Client: The target is actin-related protein 2/3 complex subunit 3 from Rhabditida: MPAYHSKFDTEIRVLPLGNTNMGKLPIRTNFKGPAPQTTQEDIIDEALNYFKPNIFFREFEIKGPADRTLIYLIFYITECLRKLQKSPNKIAGQKDLNALALSHLLPIPGENGFPLNSMYKAPQSKPDEDEMRAYLQQIRQELGVRLCELAFPDPQDRPSKWWLCFSRRRFMDKGLVGQGVNL

The starting nanobody, numbered sequentially along its chain, is: QVQLVETGGGLVQAGGSLRLSCAASGRTDDILLMAWFRQAPGTEREFVALIFYEGHTYYADSVKGRFVISRDNDKNMAYLQMNSLKSEDTAIYYCGALDEDDLARRRSLHDASYWGQGTQVTVSS

Structure prediction before any mutation:
């Protein structure tokens, strides 16, 4: 049974972030940052749609630079769900995920704590590192907004258990934040 | 503590349709997803389709556009509408269910705790 891979690796020419092998995909967003703009389905839609089935597959072969961005976003969804466990309503969840998206403690490729350093090229210059940090922050901000729309079907209630039940599962036994660490 | 019973299998001509049903009974509150697998003689059991409690669906490439999975949460039922059937679809079709506890124990879809007895689908040419 195959895992779900990004279609963008086959449908478009994916430009990399700087000199790395991670894709700089367009997104629909009002957040400022280096991502190209689109009005179409984007990599964040893929991450939210593929998160639940991908967590059940035992193997995940990286098929290209868009897959690397997809994998990053899947790791980030897990951190969002861990954060949302304490959120009493949608407004609080949105605040908590915005704070998480802006955190400087989330590693990027090349840093200690990034879970797949052997499979990702680190940025090789300060300008490339700055672009990667800005891009990853921008996609985290946008994902957090969309995830709250899905996870809070009643905005006055706690998040849906059909999302929160995944908060203890780690894709490939890995994550952006160490097991037991709270941000 | 969950029992699954499949119905709706049978003999059908190529190009025809069948609808399989899976009834869940017992402690059904925590069923996260229901899935269909199939097994032809001499092969391993293969994934066909799954549906999460909230209605999201996923399909094997071999059945996309021909098969439709659905569920009725009030009746604890999952359905597999099979259209444009081919001889390659001949198999025993199994319904499976995975609950929140299975997810917490890191189980895969193949290791789900609950399975039905299967229903035979035979597609004649």

Consultant: All structures and binding changes here are computed predictions, not laboratory measurements.

Client: In the nanobody's CDR2, Y58 rests against target Y4 and P53 and hydrogen-bonds to the N49 backbone. Assume Y58N is introduced. Is binding predicted to drop?

Consultant: Yes, it is predicted to drop. Asparagine touches target M1 and Y4 but loses P53 and the hydrogen bond, probably because it lacks tyrosine's reach and broad ring. The starting design remains our reference.

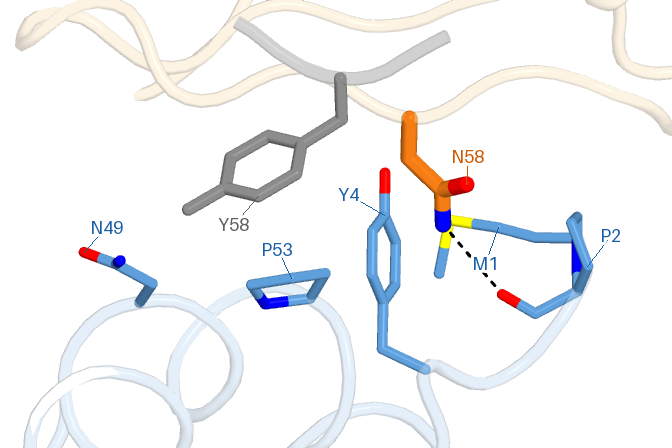
Y58N beside target M1, Y4, N49 and P53, with the old side chain gray, the new one orange and target residues blue. Each close-up shows one of several predicted models, with close polar atoms joined by dashes; the text goes by what most predictions agree on, which may be fewer bonds.

Client: In CDR3, L103 contacts target F56, C165, F166 and R169, while R106 pairs with D173 but lies against the similarly charged R169. Is the version with L103Y and R106W a better binder?

Consultant: No, it is predicted to be poorer. Both rings reach target F56, but position 103 loses C165 and F166, the salt bridge goes, and nanobody L33 and R107 lose contacts. Two bulky rings may crowd this patch.

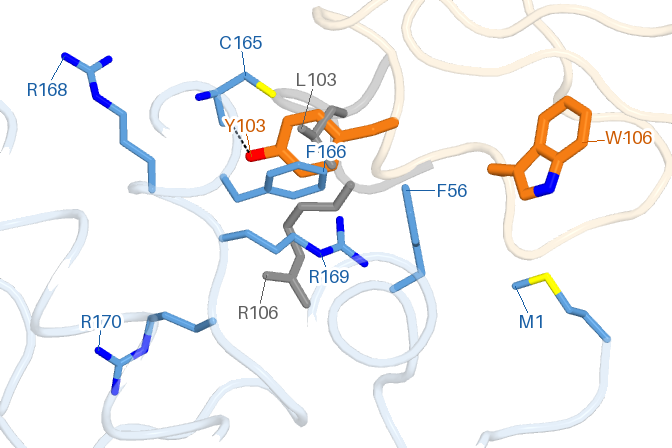
L103Y and R106W near target F56, C165, F166 and R169.

Client: F52 in CDR2 lies against target K52 and F56, and L98 in CDR3 also meets F56. Would F52W with L98M improve the binder?

Consultant: Probably not; the prediction is far worse. Both keep their partners and tryptophan adds target F166, but nanobody L32 loses F166 and L109 loses F56. The new side chains may displace their neighbors, though neither can be blamed individually.

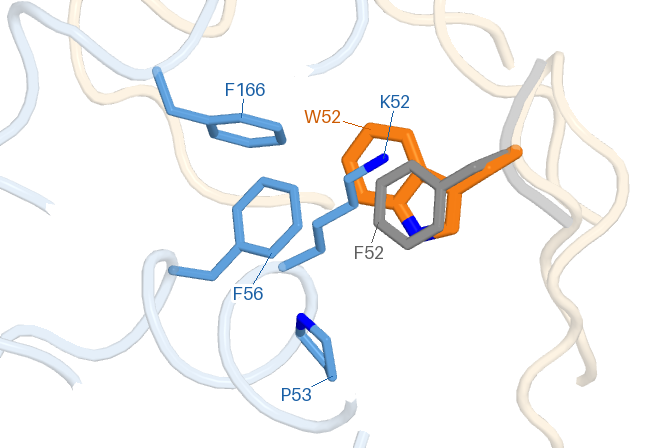
F52W among target K52, P53, F56 and F166.

Client: How would L98A alone, shortening that leucine against target F56, change the interaction?

Consultant: It is predicted to weaken it greatly. Alanine makes no lasting contact, and nanobody L32, L33 and L103 lose target F166, F56 and C165, respectively. L98 seems to brace a whole hydrophobic cluster.

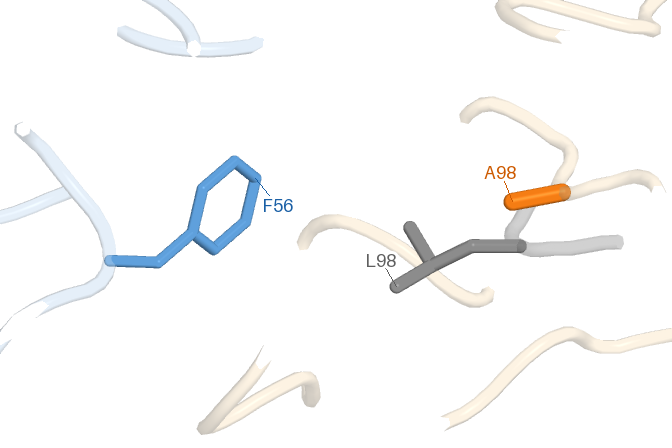
L98A opposite target F56.

Client: Y53 in CDR2 leans on target W162. Does the Y53F variant hold on as well?

Consultant: No, it is predicted to hold less well. Phenylalanine still meets W162, so the contacts don't explain the drop, although the missing hydroxyl suggests that a polar group helps here.

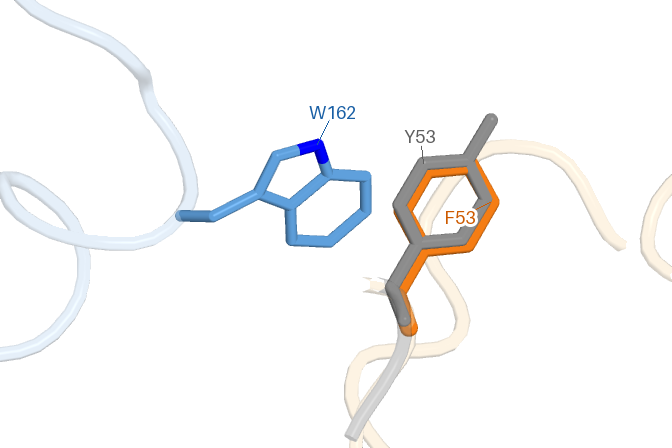
Y53F beside target W162.

Client: R106 sits by target R169 and D173, and L109, also in CDR3, touches M1 and F56. Assume R106I and L109I are introduced. Is binding predicted to drop?

Consultant: No, it is predicted to rise, and this becomes the reference. I106 meets target F56 and forms backbone hydrogen bonds with R58 and R169, while I109 only grazes M1. Nanobody D101 gains a salt bridge to target R168, though L103 loses its packing against R169. Removing a positive charge beside target arginines may help, but the two replacements share the credit.

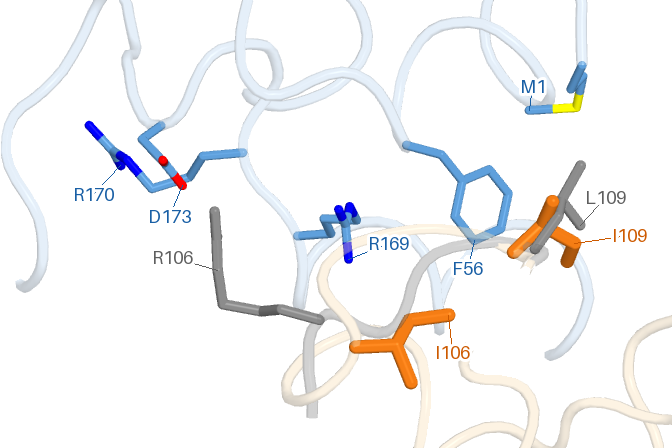
R106I and L109I near target M1, F56, R169 and D173.

Client: In CDR3, A104 brushes target R168, and I106 has those contacts with F56, R58 and R169. Is the version with A104Q and I106D a better binder?

Consultant: No, it is expected to be poorer. Q104 touches target C165 and hydrogen-bonds to the L164 backbone. D106 forms salt bridges with R58 and R169, but leaves F56 and approaches the negative D173. Nanobody D29 and E100 lose target K161, and F52 loses F56, so the new polar bonds apparently fail to offset the losses.

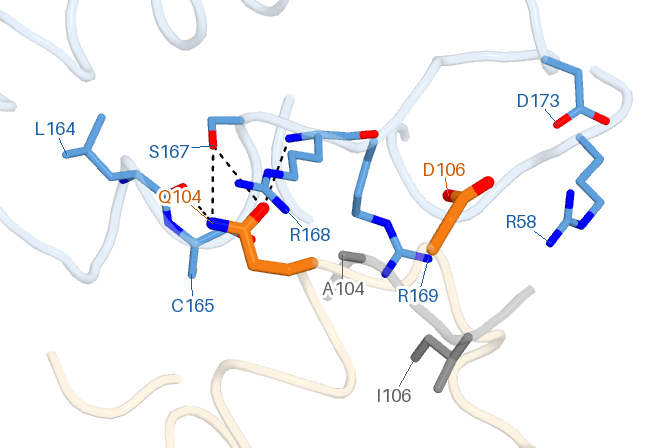
A104Q and I106D near target R58, L164, C165, R169 and D173, with the old binder laid onto the new pose.

Client: D30 in CDR1 forms a salt bridge with target K161. Would D30N make the binder better?

Consultant: Probably, yes; it is predicted to improve and becomes the reference. Asparagine hydrogen-bonds to K161, nanobody Y59 gains a backbone hydrogen bond with target Y4, and L103 regains R169. Those distant gains suggest a subtle repositioning, but the local chemistry offers no clear explanation.

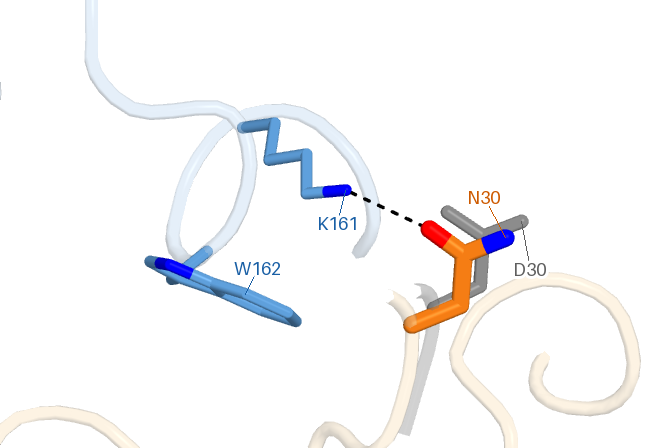
D30N beside target K161 and W162.

Client: E100 in CDR3 now pairs with target K161 and R168, bonds to R168 through the backbone, and touches W162 and C165. A112, in the same loop, has no steady partner. How would E100I with A112L change the interaction?

Consultant: It is predicted to strengthen it, so both enter the reference. I100 gives up the polar bonds and nestles against target K161, W162 and C165, while L112 still has no steady partner. This patch may suit a nonpolar side chain, although an indirect effect of L112 is possible.

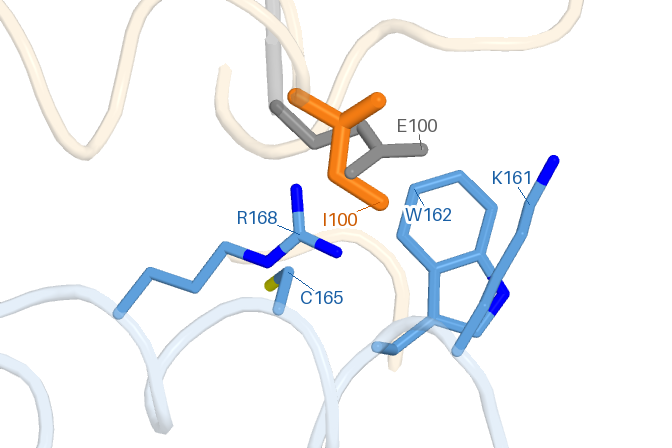
E100I among target K161, W162, C165 and R168.

Client: Y53 touches target W162, and L103 contacts F56, C165, F166 and R169. Does the variant with Y53F and L103K hold on as well?

Consultant: No, its predicted hold is much weaker. F53 keeps W162, but K103 retains only C165 and a backbone hydrogen bond to R169. Nanobody L33 and F52 also lose target F56. Lysine probably suits this hydrophobic, arginine-flanked site poorly, though Y53F is already unfavorable alone.

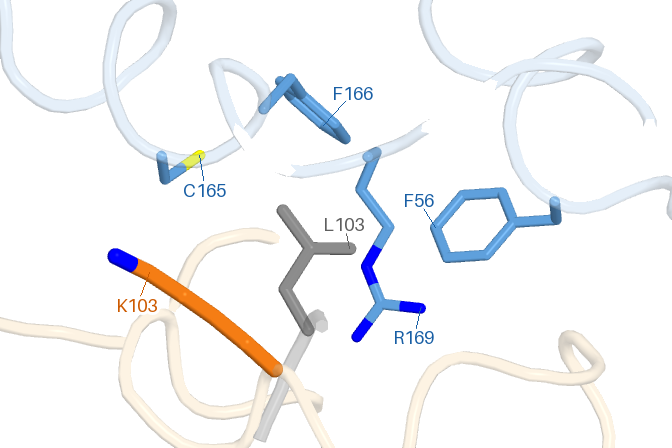
L103K near target F56, C165, F166 and R169.

Client: Y53 leans on target W162, while I106 touches F56 and has a backbone hydrogen bond with R169. Assume Y53H and I106V are introduced. Is binding predicted to drop?

Consultant: No, it is predicted to stay level, so the reference stands. Valine preserves both contacts, and histidine lies against W162 and hydrogen-bonds to it. A polar ring seems a reasonable substitute for tyrosine.

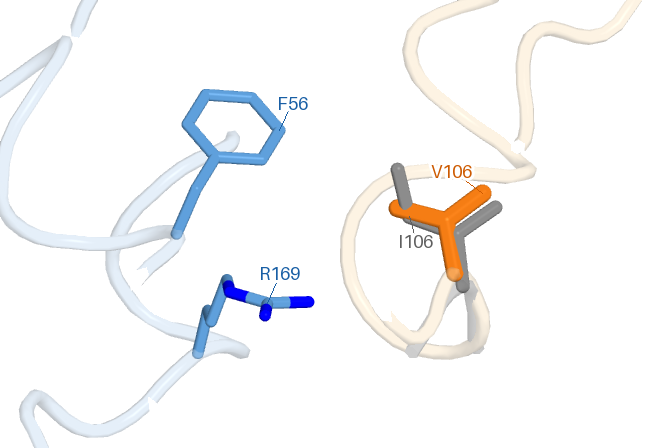
I106V beside target F56 and R169.

Client: R107 in CDR3 sits near the similarly charged target R58. Is the R107Q version a better binder?

Consultant: No, they are predicted to be on par. Glutamine only skims target F56, R58 and R169, while nanobody I100 and I106 gain backbone hydrogen bonds with R168 and R58, respectively. The repulsion apparently costs little, and R107 stays.

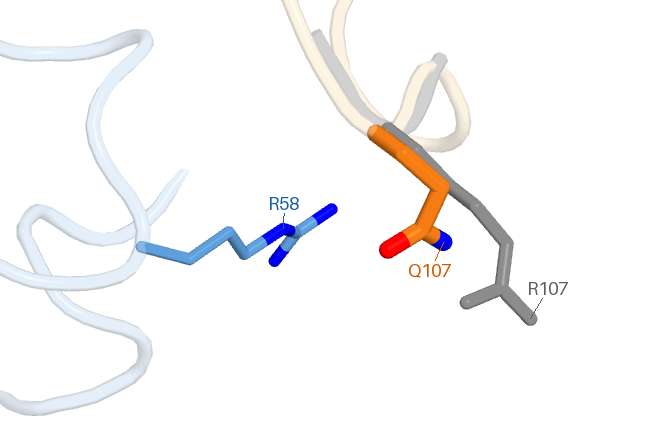
R107Q beside target R58.

Client: Back to Y53, on target W162, and L103, among F56, C165, F166 and R169. Would Y53D with L103F improve the binder?

Consultant: Probably not; the prediction looks worse. D53 touches and hydrogen-bonds to W162, and F103 keeps leucine's partners and adds target I55. Yet nanobody L33 and F52 lose target F56. The larger ring may disturb that cluster, or losing the ring at 53 may matter.

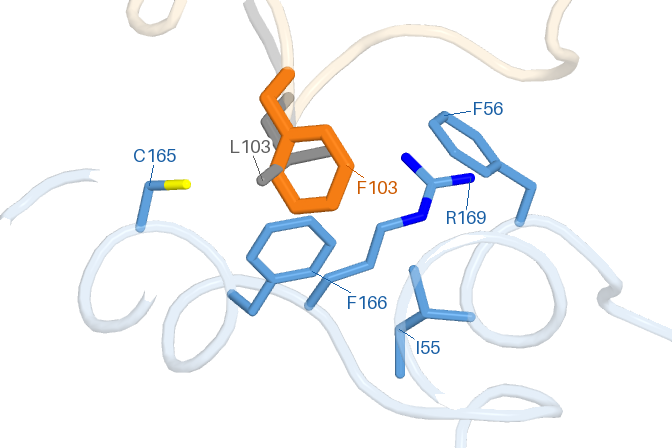
L103F among target I55, F56, C165, F166 and R169.

Client: In CDR1, N30 hydrogen-bonds to target K161 and I31 grazes W162. How would N30V with I31V change the interaction?

Consultant: The prediction shows little change, and neither is kept. Both valines only brush W162, and the bond to K161 disappears, suggesting that it is dispensable.

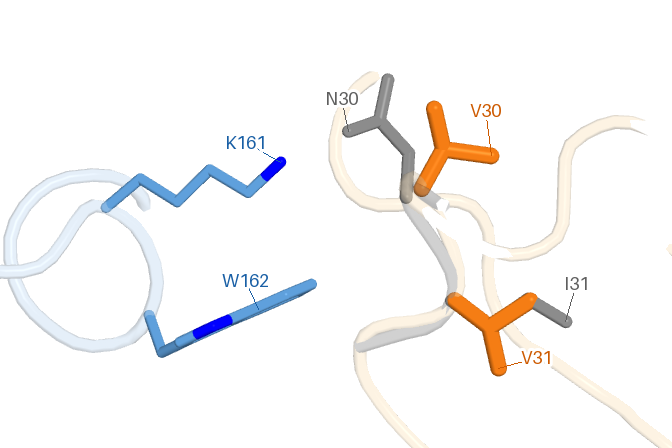
N30V and I31V near target K161 and W162.

Client: I100 rests against target K161, W162 and C165. Does the I100P variant hold on as well?

Consultant: Yes, about as well in the prediction, and I100 stays. Proline keeps only C165, so broad packing here seems optional. The earlier gain may owe more to removing glutamate, or to A112L.

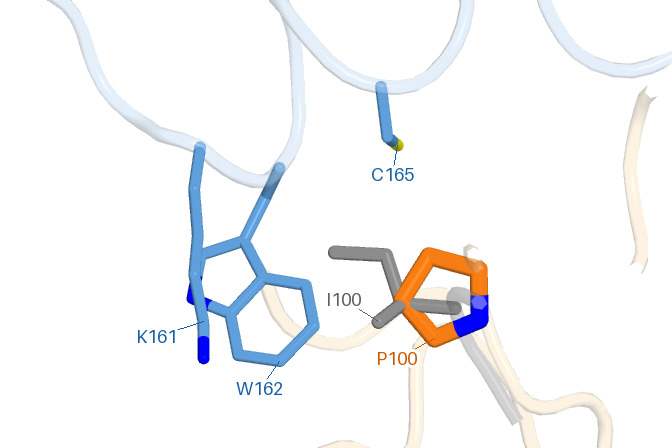
I100P near target K161, W162 and C165.

Client: N30 bonds to target K161, and I106 meets F56 and R169. Assume N30D and I106A are introduced. Is binding predicted to drop?

Consultant: No, it is predicted to stay level, leaving the reference unchanged. D30 restores the salt bridge, and A106 loses F56 but keeps the backbone hydrogen bond with R169. Position 106 seems to need little bulk, and asparagine's earlier advantage at 30 is not evident in this combination.

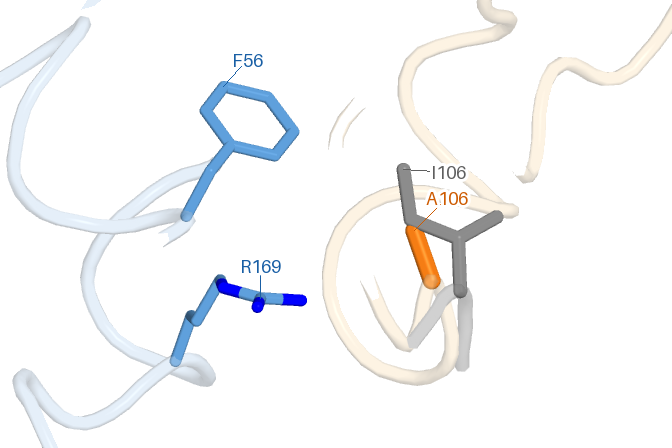
I106A near target F56 and R169.

Client: E54 in CDR2 forms a salt bridge with target K52, and I106 contacts F56 and R169. Is the version with E54Y and I106Y a better binder?

Consultant: No, it is predicted to be far poorer. Y54 touches K52 without the charge pairing, while Y106 keeps isoleucine's contacts. Nanobody Y58 gains target P2, but framework F47 loses M1 and P2, and L32 loses C165. The lost salt bridge, the added bulk or both could be responsible.

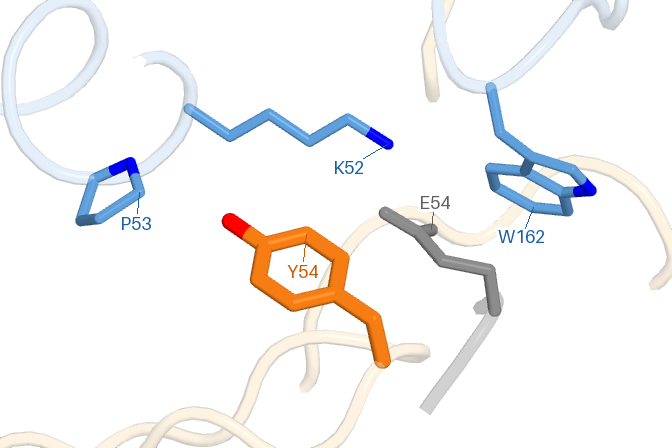
E54Y near target K52, P53 and W162.

Client: Would N30I, replacing that hydrogen-bond partner of target K161, make the binder better?

Consultant: Probably not; the prediction looks unchanged. Isoleucine loses the bond and just skims target W162, again suggesting a tolerant position.

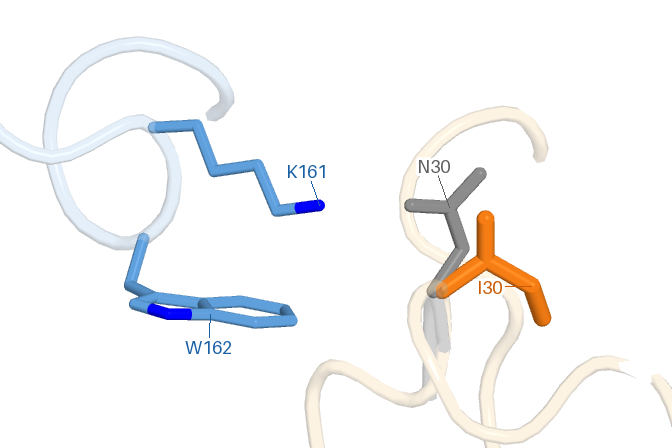
N30I beside target K161 and W162.

Client: Which design is best overall?

Consultant: The reference carrying D30N, E100I, R106I, L109I and A112L has a confidently modelled interface and is predicted to bind far better than the start: QVQLVETGGGLVQAGGSLRLSCAASGRTDNILLMAWFRQAPGTEREFVALIFYEGHTYYADSVKGRFVISRDNDKNMAYLQMNSLKSEDTAIYYCGALDIDDLARIRSIHDLSYWGQGTQVTVSS

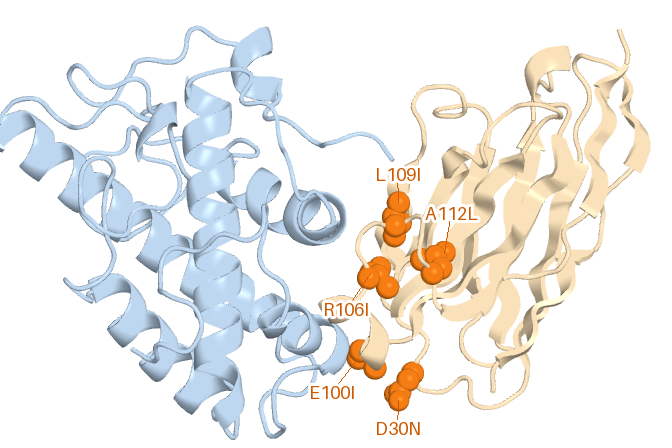
The final complex, with the target pale blue, the nanobody pale orange and side chains differing from the start as orange spheres.

Client: What does this target want from a binder?

Consultant: The predictions favor a closely fitted hydrophobic cluster over target F56, W162, C165 and F166, supplied by nanobody L32, L33, F52, L98 and L103, with I100, I106 and I109 alongside. They favor tyrosine at 58, reaching target Y4, P53 and N49, and a polar ring at 53 against W162. Keeping E54 opposite target K52 looks prudent.

Nanobody position 106 fares best with a small or branched nonpolar side chain, and 100 accepts isoleucine or proline, while 30 and 107 are comparatively forgiving. The predictions discourage shortening L98 or Y58, and every combination placing an aromatic ring or a new charge at 103 or 106 fares worse. Extra contacts or salt bridges are not enough when the packing around target F56 suffers.